The target is a Sushi domain-containing protein from Boreoeutheria.

Target sequence: MLLLLLAPLFLRPPGAGGAQTPNATSEGCQIIHPPWEGGIRYRGLTRDQVKAINFLPVDYEIEYVCRGEREVVGPKVRKCLANGSWTDMDTPSRCVRICSKSYLTLENGKVFLTGGDLPALDGARVDFRCDPDFHLVGSSRTICSQGQWSTPKPHCQGTLPSETQASALPGLLRHGQ

Starting minibinder sequence: MKKVKYNGIDIEVEEENYYYFQELNGLEILVKLSDGKEEKIEFDLNDPTQAKQAEELLKKIKEAPQ

All structures and binding effects described here are predicted by computation, and none has been measured at the bench.

The predicted binding verdict for Gln22 to Met in the binder is that it worsens. Gln22 sits in the binder's third strand, where its backbone hydrogen bonds to the backbone of target Ile40. Met could in principle make the same bond, but the variant has no reliable placement on the target, so the contacts cannot tell us why losing the polar amide hurts. The starting sequence remains the working design.

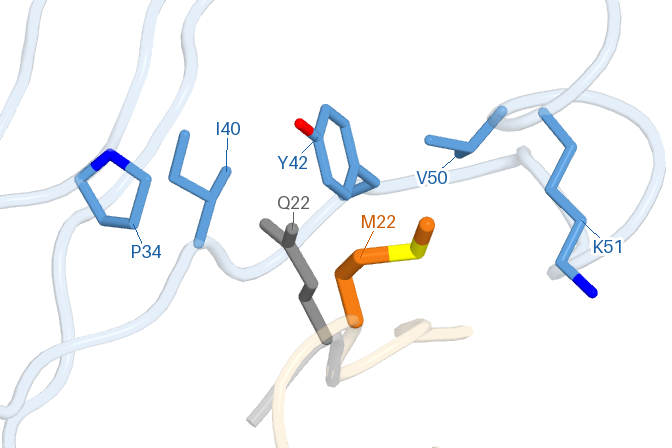
Gln22 to Met is overlaid on the earlier pose, with the old side chain in gray, the new one in orange, and target residues including Pro34, Ile40 and Tyr42 in blue. These views use one predicted model apiece and draw its polar contacts as dashes; the description keeps to bonds found in a majority of the models.

With Thr49 to Glu, the modelled association of this binder with the target seems to hold. This position is in the binder's helix, and neither side chain keeps up a contact with the target. A salt bridge appears elsewhere, between binder Glu14 and target Arg43, but brings no clear benefit, so Thr49 stays.

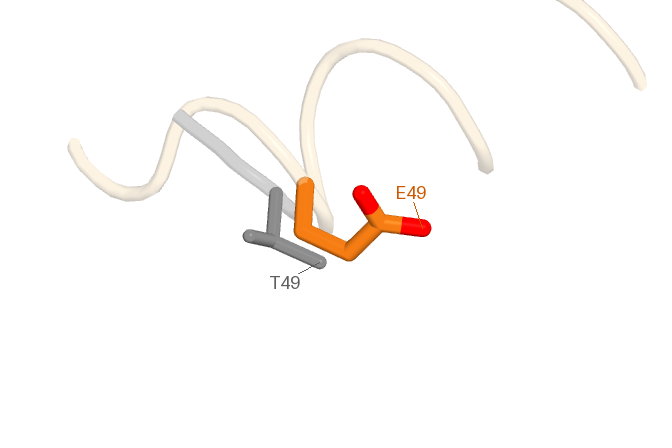
Thr49 to Glu is shown with no target residue close enough to draw.

Against the target, Glu23 to Asp is predicted to make for a worse binder. Glu23 lies in the loop after the third strand and rests against target Gly39. Asp keeps the negative charge on a side chain one carbon shorter, which suggests that charge alone is not enough here. The variant's position on the target is too uncertain to say more, and it is set aside.

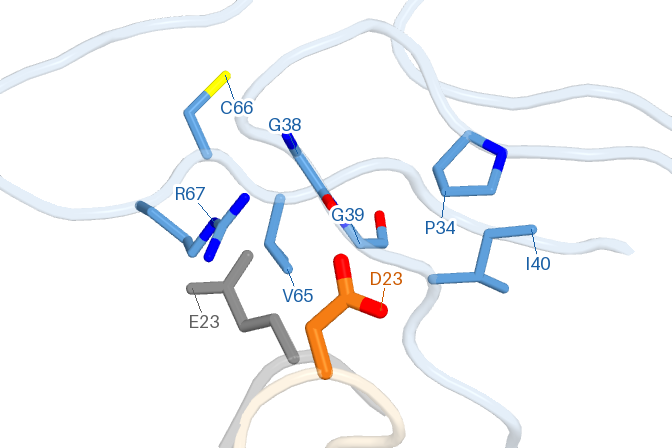
Glu23 to Asp is overlaid on the earlier pose near target Pro34, Gly38, Gly39 and Arg67.

Computed binding to the target, given Phe21 to Ile, rises sharply. Both side chains lie against target Arg41 from the third strand. Ile is smaller and branches at its beta carbon, a shape that favors strands, so it may fit this stretch better than the ring does.

The surrounding contacts also shift. Binder Glu23 gains hydrogen bonds to the backbone of target Ile40 and, through its own backbone, to target Arg67, while binder Leu45 settles against target Arg47. Binder Asn17 and Tyr19 lose their hydrogen bonds to target Arg43, and Gln22 loses its backbone bond to target Ile40. Ile21 enters the working design.

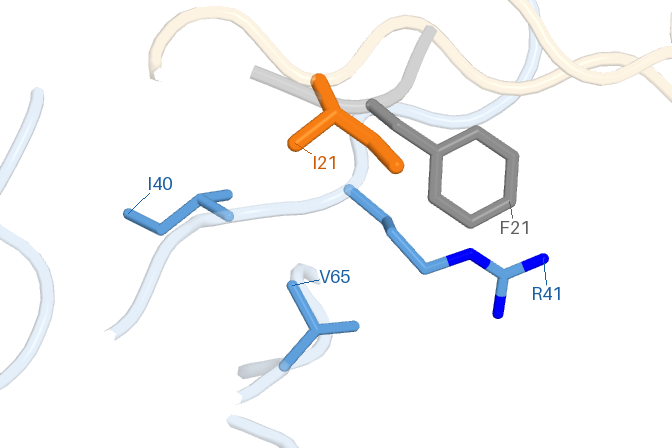
Phe21 to Ile is shown beside target Ile40, Arg41 and Val65.

For Glu16 to Asn, Tyr18 to Phe and Leu30 to Pro together, the verdict is improved predicted binding. Loop position 16 only grazes target Arg43 and Gly44 either way, and position 30, in the fourth strand, has no lasting target contact. At loop position 18, Phe gives up a hydrogen bond that Tyr makes to the backbone of target Gly44. It keeps the backbone pairing with that residue and extends its packing from target Gly44 and Leu45 to Thr46.

Binder Asn17 and Gln22 recover their lost hydrogen bonds, and Glu23 now reaches target Gly38. No single replacement can take the credit, and all three are carried forward.

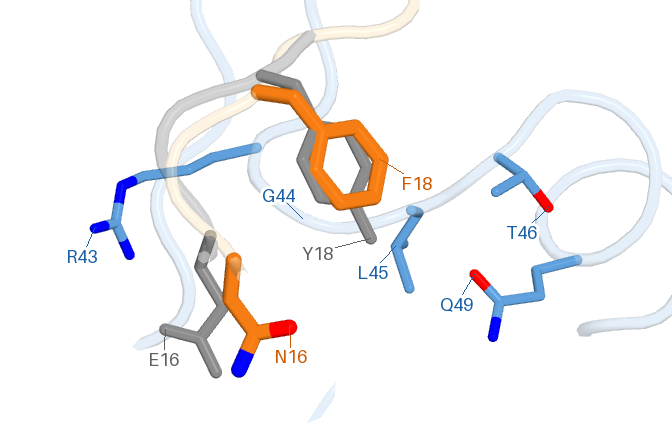
Tyr18 to Phe and Glu16 to Asn are shown with target Arg43, Gly44, Leu45 and Thr46.

With Tyr19 to Glu, the predicted association seems to deteriorate badly. In the third strand, Tyr19 lies against target Arg41 and Arg43. Glu still touches both and forms salt bridges with them, which looks attractive on paper. However, binder Glu14 loses the salt bridge it has with target Arg43 in the working design, and Glu23 loses its contacts with target Gly38 and Arg67. A broad aromatic face may suit these arginines better than a carboxylate, which must shed water to pair with them. Tyr19 stays.

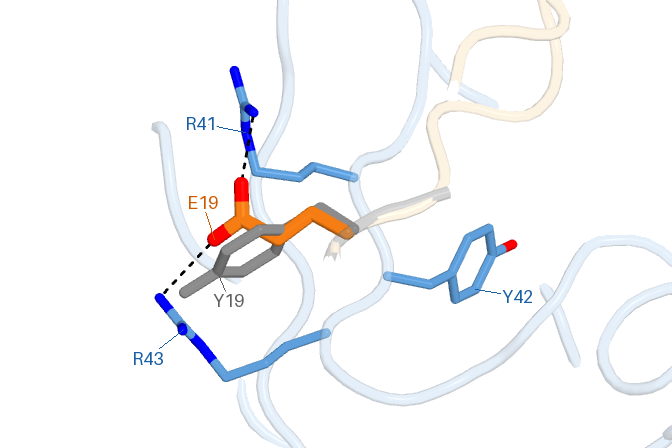
Tyr19 to Glu is shown with target Arg41, Tyr42 and Arg43, with the old binder overlaid on the new pose.

Thr49 to Glu, now made in the updated working design, makes for an essentially unchanged binder in the prediction. Again, neither residue has a stable contact with the target, which fits a helix position outside the interface. The replacement is not kept.

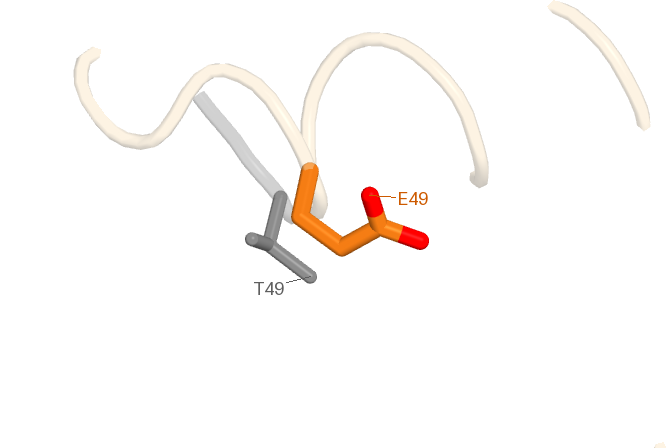
Thr49 to Glu is shown on the binder, with the target too distant to be drawn.

Predicted binding, given Tyr20 to Val, drops. Tyr20 pairs its backbone with target Tyr42 from the third strand and packs against target Thr46, Arg47 and Val50. Val keeps all of this except the contact with Val50. Binder Gln22 picks up packing against target Tyr42 and Val50, while Glu23 loses target Gly38 and Arg67. Although Val suits a strand, this position seems to need the reach of the larger side chain, and Tyr20 is retained.

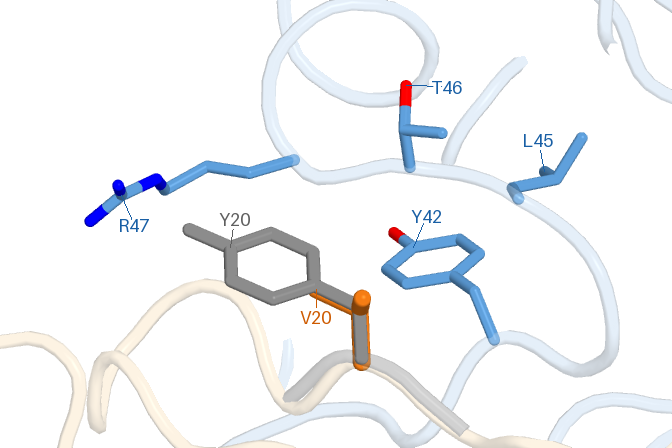
Tyr20 to Val is shown near target Tyr42, Thr46 and Arg47, with the old binder overlaid on the new pose.

The computed verdict on Glu23 to Gln is weaker binding. In the working design, Glu23 touches target Pro34, Gly38 and Gly39, and its backbone bonds to target Arg67. Gln keeps Pro34 and Gly39 and hydrogen bonds to the backbone of target Ile40, but loses Gly38 and Arg67. A side chain this long may sit less comfortably without a negative charge near the arginine. The working design is unchanged.

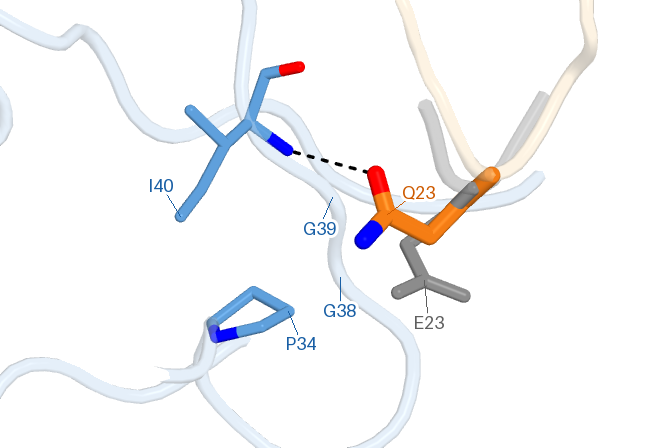
Glu23 to Gln is shown beside target Pro34, Gly38, Gly39 and Ile40.

With Tyr20 to Ile, Glu23 to Asp and Ala51 to Ser, the modelled association seems to deteriorate greatly. Ile20, like Val, keeps the backbone pairing but misses target Val50. Asp23 loses target Gly38 and Arg67, and helix position 51 only brushes target Arg47 before and after. New packing by binder Ile21 on target Val65, and by Gln22 on target Tyr42 and Val50, does not compensate. Earlier variants make positions 20 and 23 the likely culprits, though their shares cannot be separated. None of the three is kept.

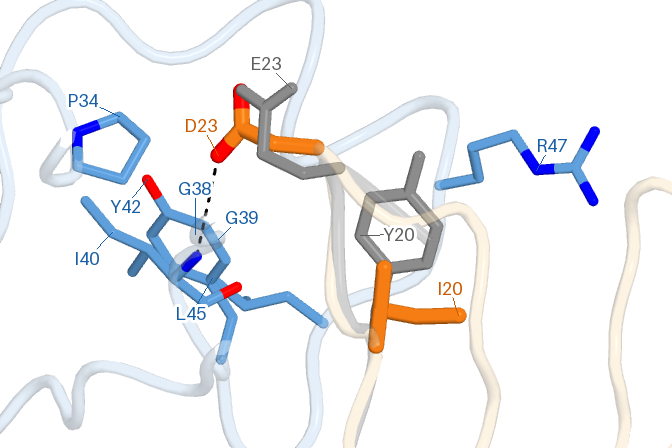
Tyr20 to Ile and Glu23 to Asp are shown with target Pro34, Gly39, Tyr42 and Arg47.

Against the target, Tyr20 to Asp, Gln22 to Leu and Leu58 to Val make for a far worse predicted binder. In the working design, Tyr20 and Gln22 pair with the backbones of target Tyr42 and Ile40, whereas Leu58 in the helix hardly reaches target Thr46. The variant yields no dependable bound structure. Replacing a packed ring with a small, charged residue that is poor in strands is a plausible cause, but it is not isolated here, and the variant is dropped.

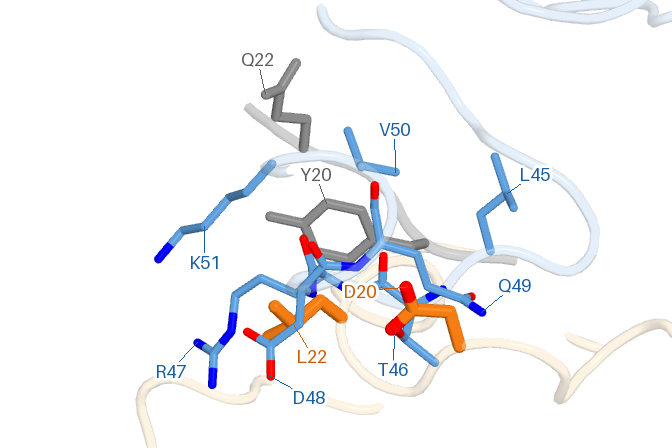
Tyr20 to Asp and Gln22 to Leu are overlaid on the earlier pose near target Thr46, Arg47 and Val50.

Binding to the target, given Glu23 to Gly, is predicted to rise. Gly only skims target Pro34, Gly38, Gly39 and Arg67, the residues that Glu engages. Its neighbor Gln22, however, now packs against target Pro34 and Tyr42 and hydrogen bonds to Tyr42, although binder Glu14 loses its salt bridge to target Arg43.

Since Asp and Gln both do worse than Glu, the benefit is unlikely to come simply from a shorter or neutral side chain. Having no side chain at all, along with a more flexible backbone, may let Gln22 settle closer. Gly23 joins the working design.

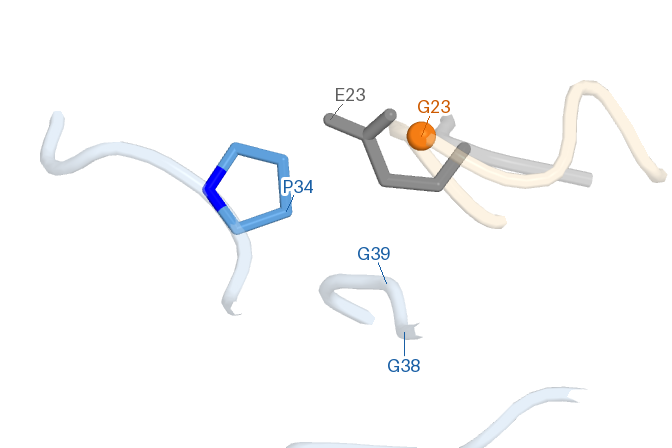
Glu23 to Gly is shown next to target Pro34, Gly38 and Gly39.

For Gly23 to Arg, Glu28 to Arg and Leu45 to Val in the binder, the verdict is much worse predicted binding. In the working design, Glu28 in the fourth strand forms a salt bridge with target Arg41, and the binder's loop residue Leu45 holds target Arg47 through packing and a backbone hydrogen bond. The variant cannot be placed with confidence. Crowding at position 23, charge repulsion at 28 and shorter reach at 45 are all possible causes, and none of the replacements is adopted.

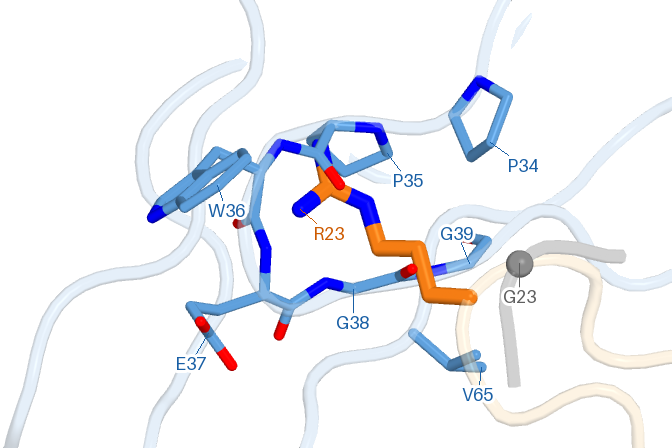
Gly23 to Arg is overlaid on the earlier pose near target Pro34, Trp36, Glu37 and Gly38.

With Phe18 to Pro, Tyr19 to Phe and Gln22 to Glu, the computed association seems to deteriorate steeply. Pro18 keeps the packing of Phe, and both it and Tyr20 gain backbone bonds to target Leu45. Glu22 reproduces the contacts of Gln. Phe19, lacking the hydroxyl, loses the hydrogen bond to target Arg43 and the contact with target Tyr42 that Tyr19 has in the working design.

Binder Asn17 also loses its bond to target Arg43, and binder Leu45 its backbone bond to target Arg47. Poorer engagement of these arginines may matter, but the contacts only partly explain so large a drop. The working design stands.

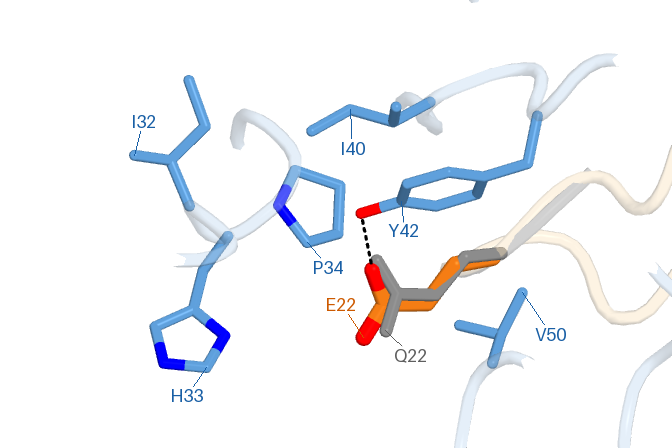
Gln22 to Glu is shown with target Pro34, Ile40, Tyr42 and Val50.

Against the target, Asn17 to Asp, Phe18 to Tyr and Asn25 to Asp make for a binder predicted to be about the same. In the loop, Asp17 turns a hydrogen bond with target Arg43 into a salt bridge, and Tyr18 adds a hydrogen bond to the backbone of target Gly44. In the fourth strand, Asp25 loses the bond that Asn makes to target Arg47. The gains and the loss may cancel, or each may be small, and the variant is not carried forward.

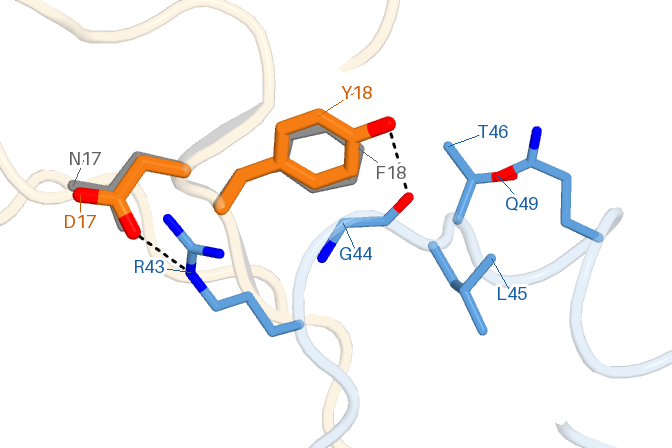
Phe18 to Tyr and Asn17 to Asp are shown with target Arg43, Gly44, Leu45 and Thr46.

The best design overall carries Glu16 to Asn, Tyr18 to Phe, Phe21 to Ile, Glu23 to Gly and Leu30 to Pro. It is predicted to bind far better than the start, and its interface is modelled with confidence.

Final sequence: MKKVKYNGIDIEVEENNFYYIQGLNGLEIPVKLSDGKEEKIEFDLNDPTQAKQAEELLKKIKEAPQ

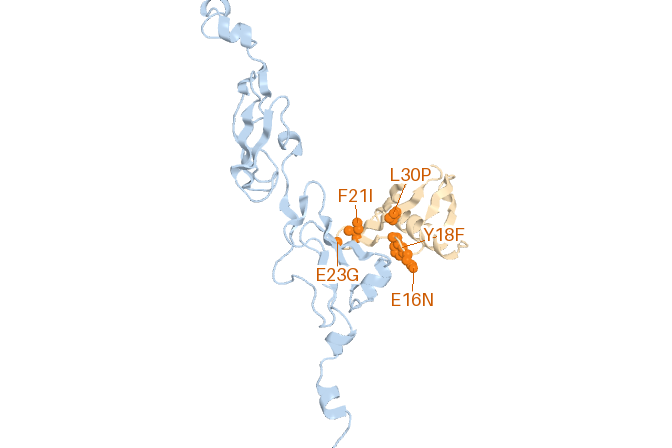
The final complex is shown with the target in pale blue, the binder in pale orange, and side chains that differ from the start as orange spheres.

For this target, the predictions favor a binder whose backbone at positions 18, 20 and 22 pairs with target Gly44, Tyr42 and Ile40. Along that stretch, they favor Phe or Tyr at 18, Tyr at 19 across target Arg41 and Arg43, and Tyr at 20 to reach target Val50. They prefer Ile to Phe at 21, followed by Gln at 22 against target Pro34 and Tyr42, and a flexible Gly at 23. Around this core, the best design meets the target's arginines with Asn17 on Arg43, Leu24 on Arg67, Glu28 on Arg41, and Asn25 and Leu45 on Arg47, although no variant isolates these contributions.

The predictions disfavor shrinking position 20, putting Met at 22, and putting Asp or Gln at 23, with weaker evidence from a combined variant against Arg at 23 or 28. They also give no reason to add acidic residues simply because the target is rich in arginine: at position 19, the aromatic side chain is expected to bind far better than a Glu that forms salt bridges.